Mutating a helical minibinder against a PilZ domain-containing protein

The starting design is a minibinder of 73 residues that sits with its second helix against strands and loops of the target, a PilZ domain-containing protein from Chromatiaceae. All structures here are models, and every effect on binding is a computed estimate that no experiment has checked.

Target sequence: MIHDDDRRGFMRLSTETTASITHLGNQATVKVKLIDLSAGGCSFYADMPLAAGDKLDFVVHGATESIEPLTKRGHVLRLTDGEEGKLVAFAFDE

Starting design: NLNFYRRKFREFADELDEIARKYKLSEKARKLIIKAFIFVLQGMDGKGKSEKKLEKLMKKAEKYIDKAIKLLQ

Predicted complex (target, then binder):
């Protein structure tokens, strides 16, 4: 699940945020449901097998129409049980 | 001056962290906080960005912070 669809469709198109990860060990890319974002990392649900220490590229699109995507390289800190499966904690390496 | 903008973006990041810690966020407020953080993180990176671009990012971050604050319950 990569986005919240409870919003009015007309306004949602201009404000929708999407995020994805690419696993650097195998180059697999999946969309993720971004739960929070901070200066040092983020958390998300992903339909991909992940383990602590896995290195990923994290990309967020759609913040605004004219701004390029946010791209961060980092690693999985931990996985915990959440409402929608394994909640991934991800730390930015820079 | 890049240091001025980096400090402003740090201030915004601290404010956003406090909001997320202090309040139980609606889904709409949570999404606005995420959008604000995206602009903040892009501004803190700073690399290759003109002062005009950094000011635009700063104004957008402030806009989404203000919108999120209006939704706090």
């Amino acid at each position: 699940m990569i986005h919240d669809d409870d919003r009015r469709g007309f306004m949602r198109l201009s404000t929708e945020t999407t995020a994805s990860i690419t696993h650097l060990g195998n180059q697999a890319t999946v969309k993720v449901k971004l739960i929070d974002l901070s200066a040092g990392g983020c958390s998300f649900y992903a339909d991909m097998p992940l383990a602590a220490g896995d290195k990923l590229d994290f990309v967020v699109h759609g913040a605004t129409e004219s701004i390029e995507p946010l791209t961060k390289r980092g690693h999985v800190l931990r996985l915990t049980d959440g409402e929608e499966g394994k909640l991934v904690a991800f730390a930015f390496d820079e | 001056n890049l240091n001025f903008y980096r400090r402003k973006f740090r201030e915004f990041a601290d404010e956003l962290d406090e909001i997320a810690r202090k309040y139980k966020l609606s889904e709409k407020a949570r999404k606005l906080i995420i959008k604000a953080f995206i602009f903040v993180l892009q501004g803190m990176d700073g690399k290759g960005k003109s002062e005009k671009k950094l000011e635009k990012l700063m104004k957008k971050a402030e806009k989404y912070i203000d919108k999120a604050i209006k939704l706090l319950q």

Along helix 2, binder R30 hydrogen-bonds to the backbone of target I35, while binder I34 and F37 cover the target strand from D36 to S38. Binder I38 meets target V60, and binder L41 lies against target L37, A39 and L70. Binder F39 rests on target loop residues A63 and I67, and binder Q42 reaches target E68 and L70. Helix 3 adds L57 against target I67. Each design is compared with the parent, meaning the best design so far.

Design 1. The mutations are I to K at position 34 and F to L at position 37, both in helix 2. In the parent, I34 contacts target D36 and L37, and F37 contacts target L37 and S38. The design scores below the parent and is dropped. Binder L37 keeps the same partners, but K34 trades its packing for a hydrogen bond to the backbone of target L34. Losing nonpolar cover over the strand may be the cost, though the two mutations are not separated.

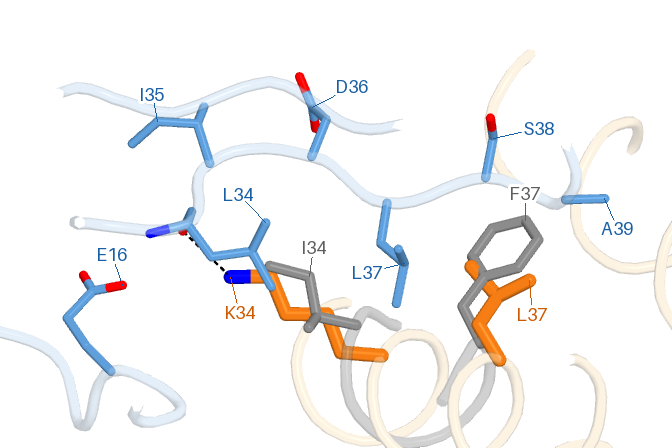
I to K at position 34 and F to L at position 37, with old side chains gray, new ones orange and target residues, including L34, D36, L37 and S38, blue. Dashes in these pictures mark polar contacts in a single prediction; the text counts only contacts that most of the models share.

Design 2. R to Y at position 30 replaces the helix 2 arginine that bonds to the backbone of target I35. It scores below the parent, so R30 stays. The tyrosine keeps that hydrogen bond, adds one to target D36 and leans on target L13, and the binder shifts on the target. Accommodating the rigid ring may compromise the fit elsewhere, despite the added contacts.

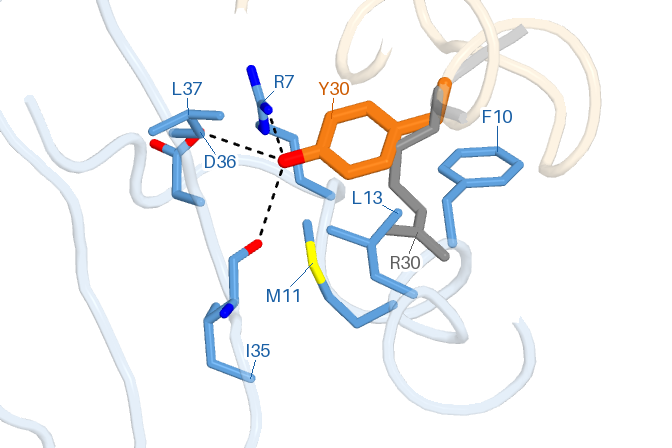
R to Y at position 30 near target L13, I35 and D36, with the old binder superimposed on the new pose.

Design 3. Q to N at position 42 shortens a helix 2 amide that bonds to the backbone of target E68 and touches target L70. The design scores about level with the parent, which is retained. N42 preserves the hydrogen bond but loses target L70, suggesting that glutamine gains little from touching that leucine.

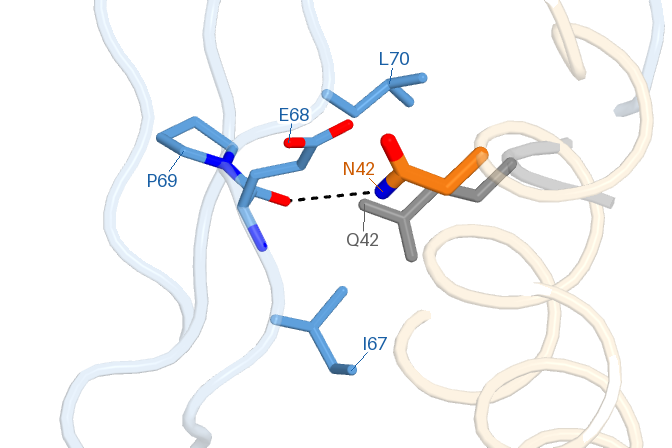
Q to N at position 42, beside target I67, E68, P69 and L70.

Design 4. This design pairs I to T at position 38 with K to E at position 60. Binder I38 rests on target V60, while K60 in helix 3 only grazes target T64 and I67. It scores neither clearly above nor below the parent, and neither mutation is kept. T38 contacts target V60 and L70, and E60 remains marginal. Threonine is branched like isoleucine, and its methyl group may supply enough packing here.

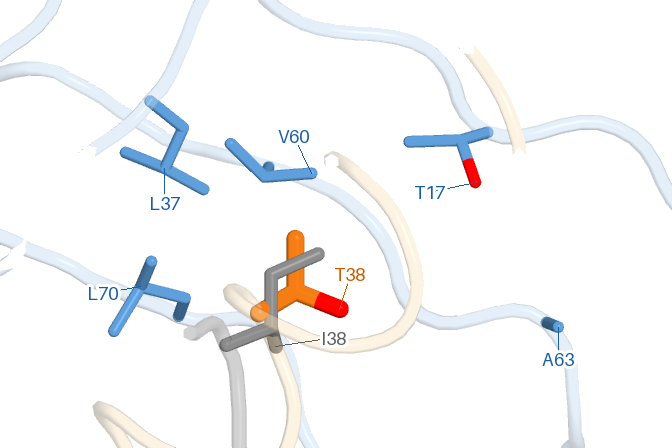
I to T at position 38, among target T17, L37, V60, A63 and L70.

Design 5. K to E at position 31 reverses the charge of a helix 2 residue with no lasting target contact. The result is on a par with the parent, and K31 stays. E31 just brushes target E16, so the position is probably too peripheral for its charge to matter much.

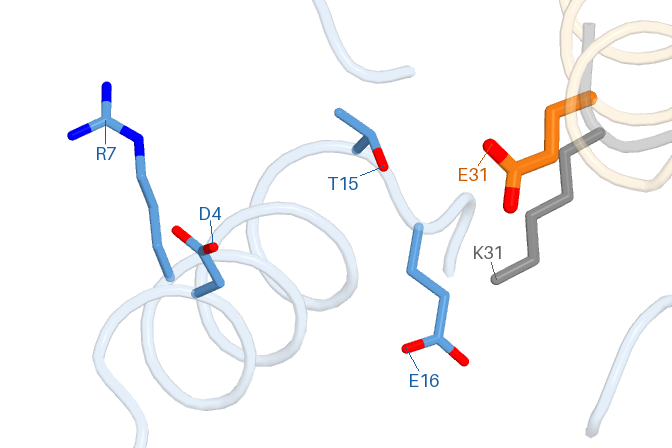
K to E at position 31, with target D4, R7, T15 and E16.

Design 6. In helix 1, R to K at position 10 changes a residue that only skims target A39. Design and parent score about the same, and the parent stands. The lysine finds no consistent partner, which suggests that the arginine's faint contact contributes little.

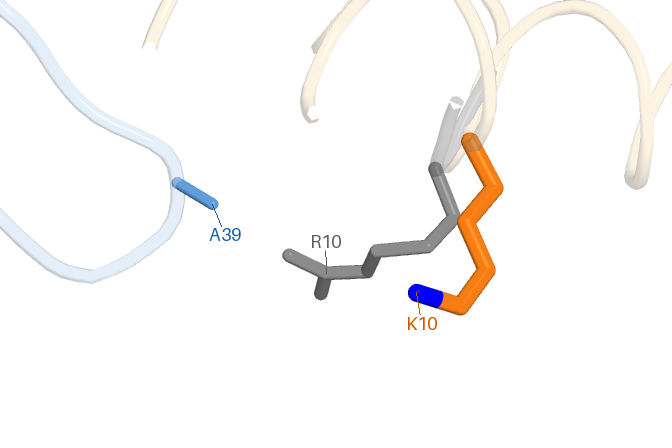
R to K at position 10, shown with target A39.

Design 7. Helix 2 takes E to R at position 27 and L to Y at position 41. Binder E27 has no regular target contact, whereas L41 nestles against target L37, A39 and L70. The design scores far below the parent and is discarded. The binder cannot be placed reliably, so there are no new contacts to interpret. A bulky, hydroxyl-bearing ring may not fit the leucine's nonpolar site, but the charge reversal could also contribute.

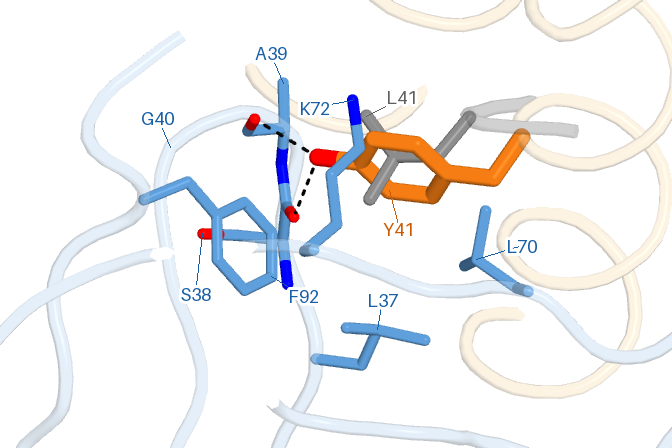
L to Y at position 41, with target residues including L37, A39, L70 and F92.

Design 8. The mutations are E to D at position 27 and K to F at position 56. Binder E27 lacks a steady partner, and K56 in helix 3 makes only glancing contact with target S66. This design scores above the parent and replaces it, carrying both mutations forward. D27 remains unengaged, while F56 settles against target I67. Covering that hydrophobic loop residue is the likelier explanation, although neither mutation is tested alone.

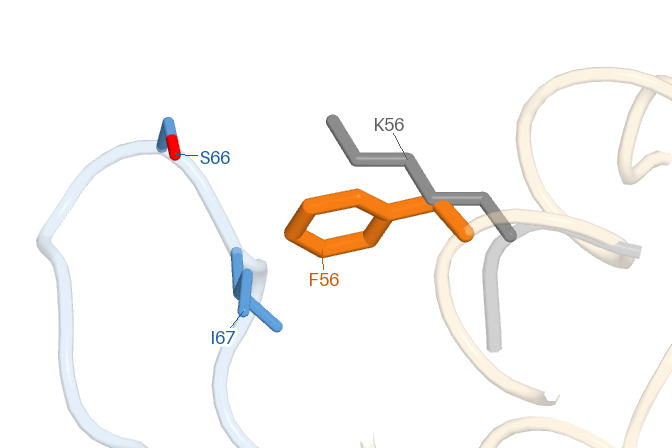
K to F at position 56, next to target S66 and I67.

Design 9. Q to L at position 42 replaces the glutamine that bonds to the backbone of target E68 and touches target L70. Scoring above the parent, the design becomes the new one. L42 gives up the hydrogen bond and packs against both target residues. Since asparagine keeps the bond without any gain, this site appears to reward nonpolar contact more than the hydrogen bond.

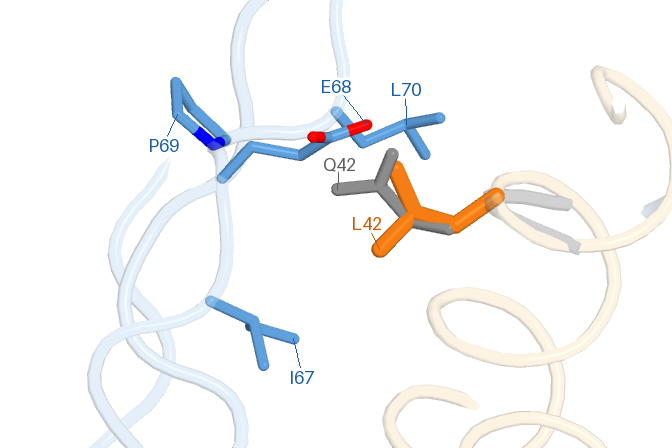
Q to L at position 42, alongside target I67, E68, P69 and L70.

Design 10. L to S at position 41 puts a small polar residue where leucine meets target L37, A39 and L70. The design falls far below the parent, and L41 is retained. Serine reaches only target L70. This single mutation isolates the position, and the likely cause is that serine leaves much of a hydrophobic site unfilled.

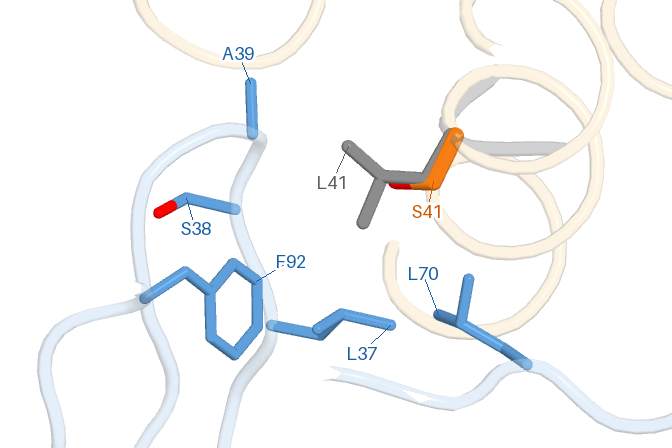
L to S at position 41, amid target L37, S38, A39, L70 and F92.

Design 11. F to L at position 39 removes a helix 2 ring that lies on target A63 and I67. The design scores above the parent and takes its place. L39 holds only target A63, but binder K35 and Y64 now pack against that alanine too. The smaller side chain may let the target loop settle closer to its other binder neighbours.

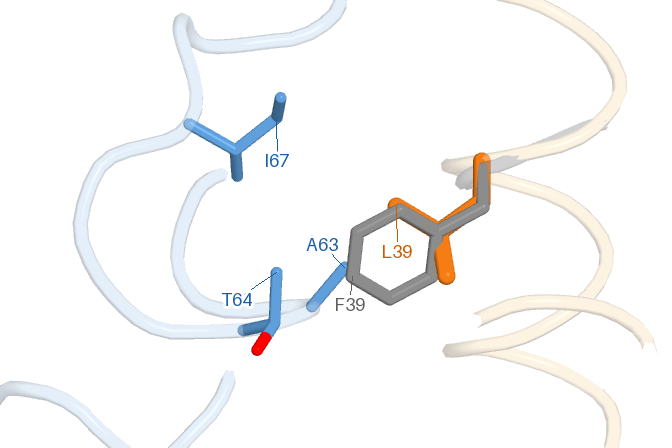
F to L at position 39 near target A63, T64 and I67, with the old binder superimposed on the new pose.

Design 12. F to M at position 37 comes with I to T at position 38. In the parent, F37 covers target L37 and S38, and I38 contacts target V60 and A63. The pair scores above the parent, and both are carried forward. Each keeps its partners, with M37 adding target A39 and T38 adding target L70. Binder D17 now packs against target S38 and bonds to the backbone of target A39, binder K35 bonds to target T17, and binder Y64 loses its packing on target A63. Flexible methionine may make room for helix 1 to engage. Threonine brings no gain in design 4, but that background differs, so the credit cannot be assigned.

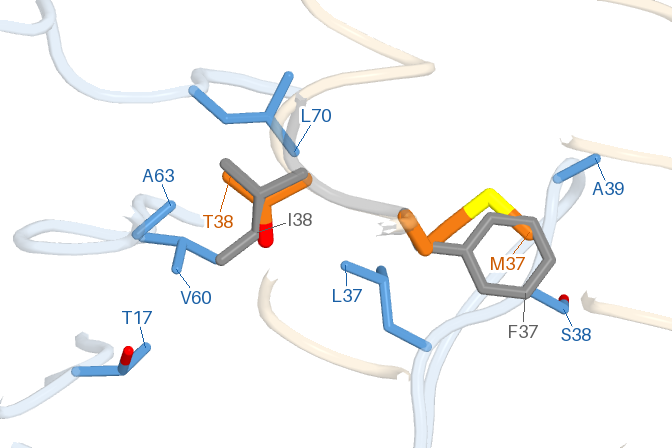
F to M at position 37 and I to T at position 38, with target T17, L37, S38, A39, V60, A63 and L70.

Design 13. The mutations are M to E at position 37 and L to D at position 42. Binder M37 spans target L37, S38 and A39, and binder L42 contacts target E68 and L70. The design scores far below the parent and is set aside. No dependable binding arrangement emerges. Burying carboxylates against nonpolar surface is probably costly, and D42 may also repel target E68, though either mutation could dominate.

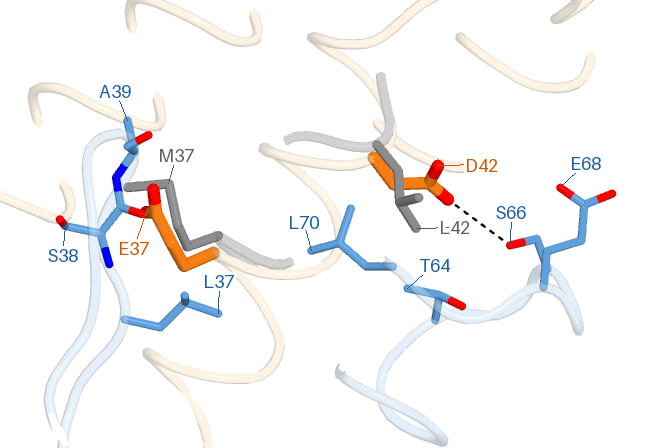
M to E at position 37 and L to D at position 42, with target residues including L37, A39, E68 and L70.

Design 14. F to L at position 56 trims the helix 3 ring, which in the current parent rests on target T64. The design scores much like the parent, so F56 stays. L56 only grazes target I67, while binder L39 picks up that isoleucine and binder K35 loses its packing on target A63. These changes may offset one another, and an aromatic ring does not seem essential here.

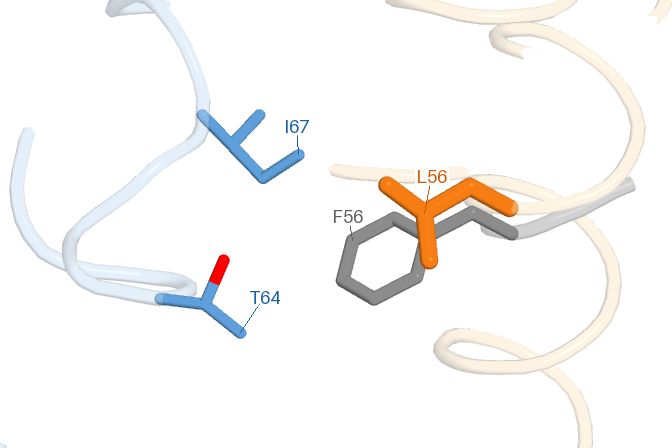
F to L at position 56, beside target T64 and I67.

Design 15. R to K at position 30 replaces an arginine that now bonds to the backbone of target L34 and I35. The outcome is roughly a tie, and R30 is kept. Lysine loses both bonds and scarcely reaches target I35. Those bonds therefore seem to add little, and flexible lysine may be easier to accommodate than the earlier tyrosine.

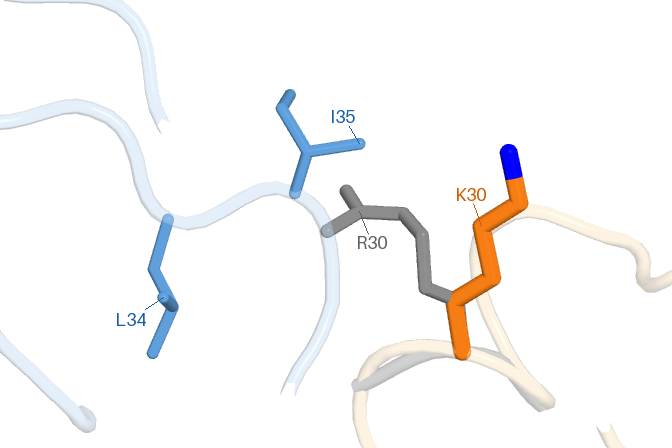
R to K at position 30, near target L34 and I35.

Design 16. R to E at position 10 reverses the charge of a helix 1 residue that has no persistent target contact in this parent. It scores about even with the parent and is not adopted. The glutamate is likewise unengaged, consistent with a position outside the working interface.

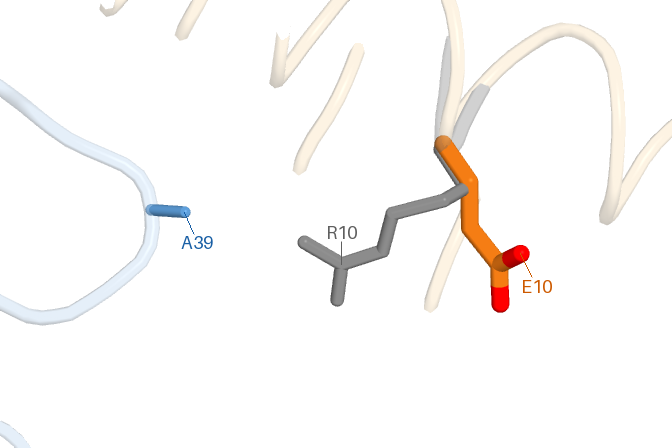
R to E at position 10, shown with target A39.

The best design overall is design 12, which scores far above the start and has a confidently predicted interface. It differs from the start by carrying D27, M37, T38, L39, L42 and F56.

Final design: NLNFYRRKFREFADELDEIARKYKLSDKARKLIIKAMTLVLLGMDGKGKSEKKLEFLMKKAEKYIDKAIKLLQ

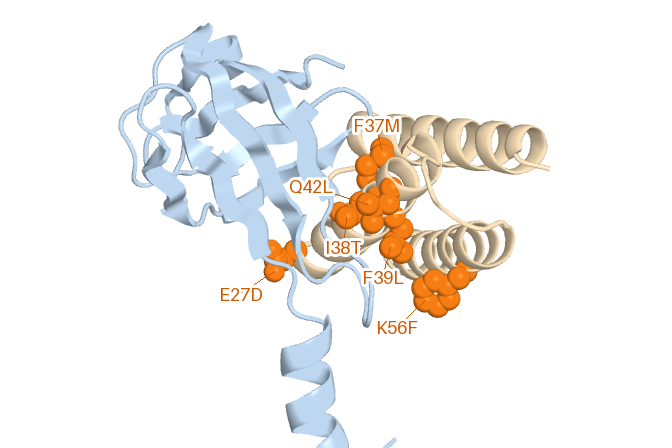
The whole final complex, with the target pale blue, the binder pale orange and side chains that differ from the start as orange spheres.

For this target, the predictions favor a helix that lays medium-sized, mostly nonpolar side chains across target L37, A39, V60, A63 and L70. Leucine at binder position 41, which also reaches target F92 in the final model, is the clearest requirement. Leucine is also preferred to glutamine at 42 and to phenylalanine at 39, while M37 and T38 are favored as a pair. Binder I34 covers the target strand, and a hydrophobic residue at 56, either phenylalanine or leucine, joins binder L57 beside the target loop bearing T64 and I67.

Polar contacts surround this core in the model. Binder D17 bonds to the backbone of target A39, and binder K35 to target T17 and the backbone of target T15 and G62. Binder Y64 bonds to the backbone of target A63, and binder K49 and K53 form salt bridges with target E68. None of these binder positions is mutated, so their individual worth is unknown. Binder positions 10 and 31 tolerate charge reversal, and position 30 accepts arginine or lysine.

The predictions argue against serine at binder position 41 and tyrosine at 30. On the less direct evidence of paired mutations, they also disfavor tyrosine at 41, lysine at 34 and acidic residues at 37 and 42.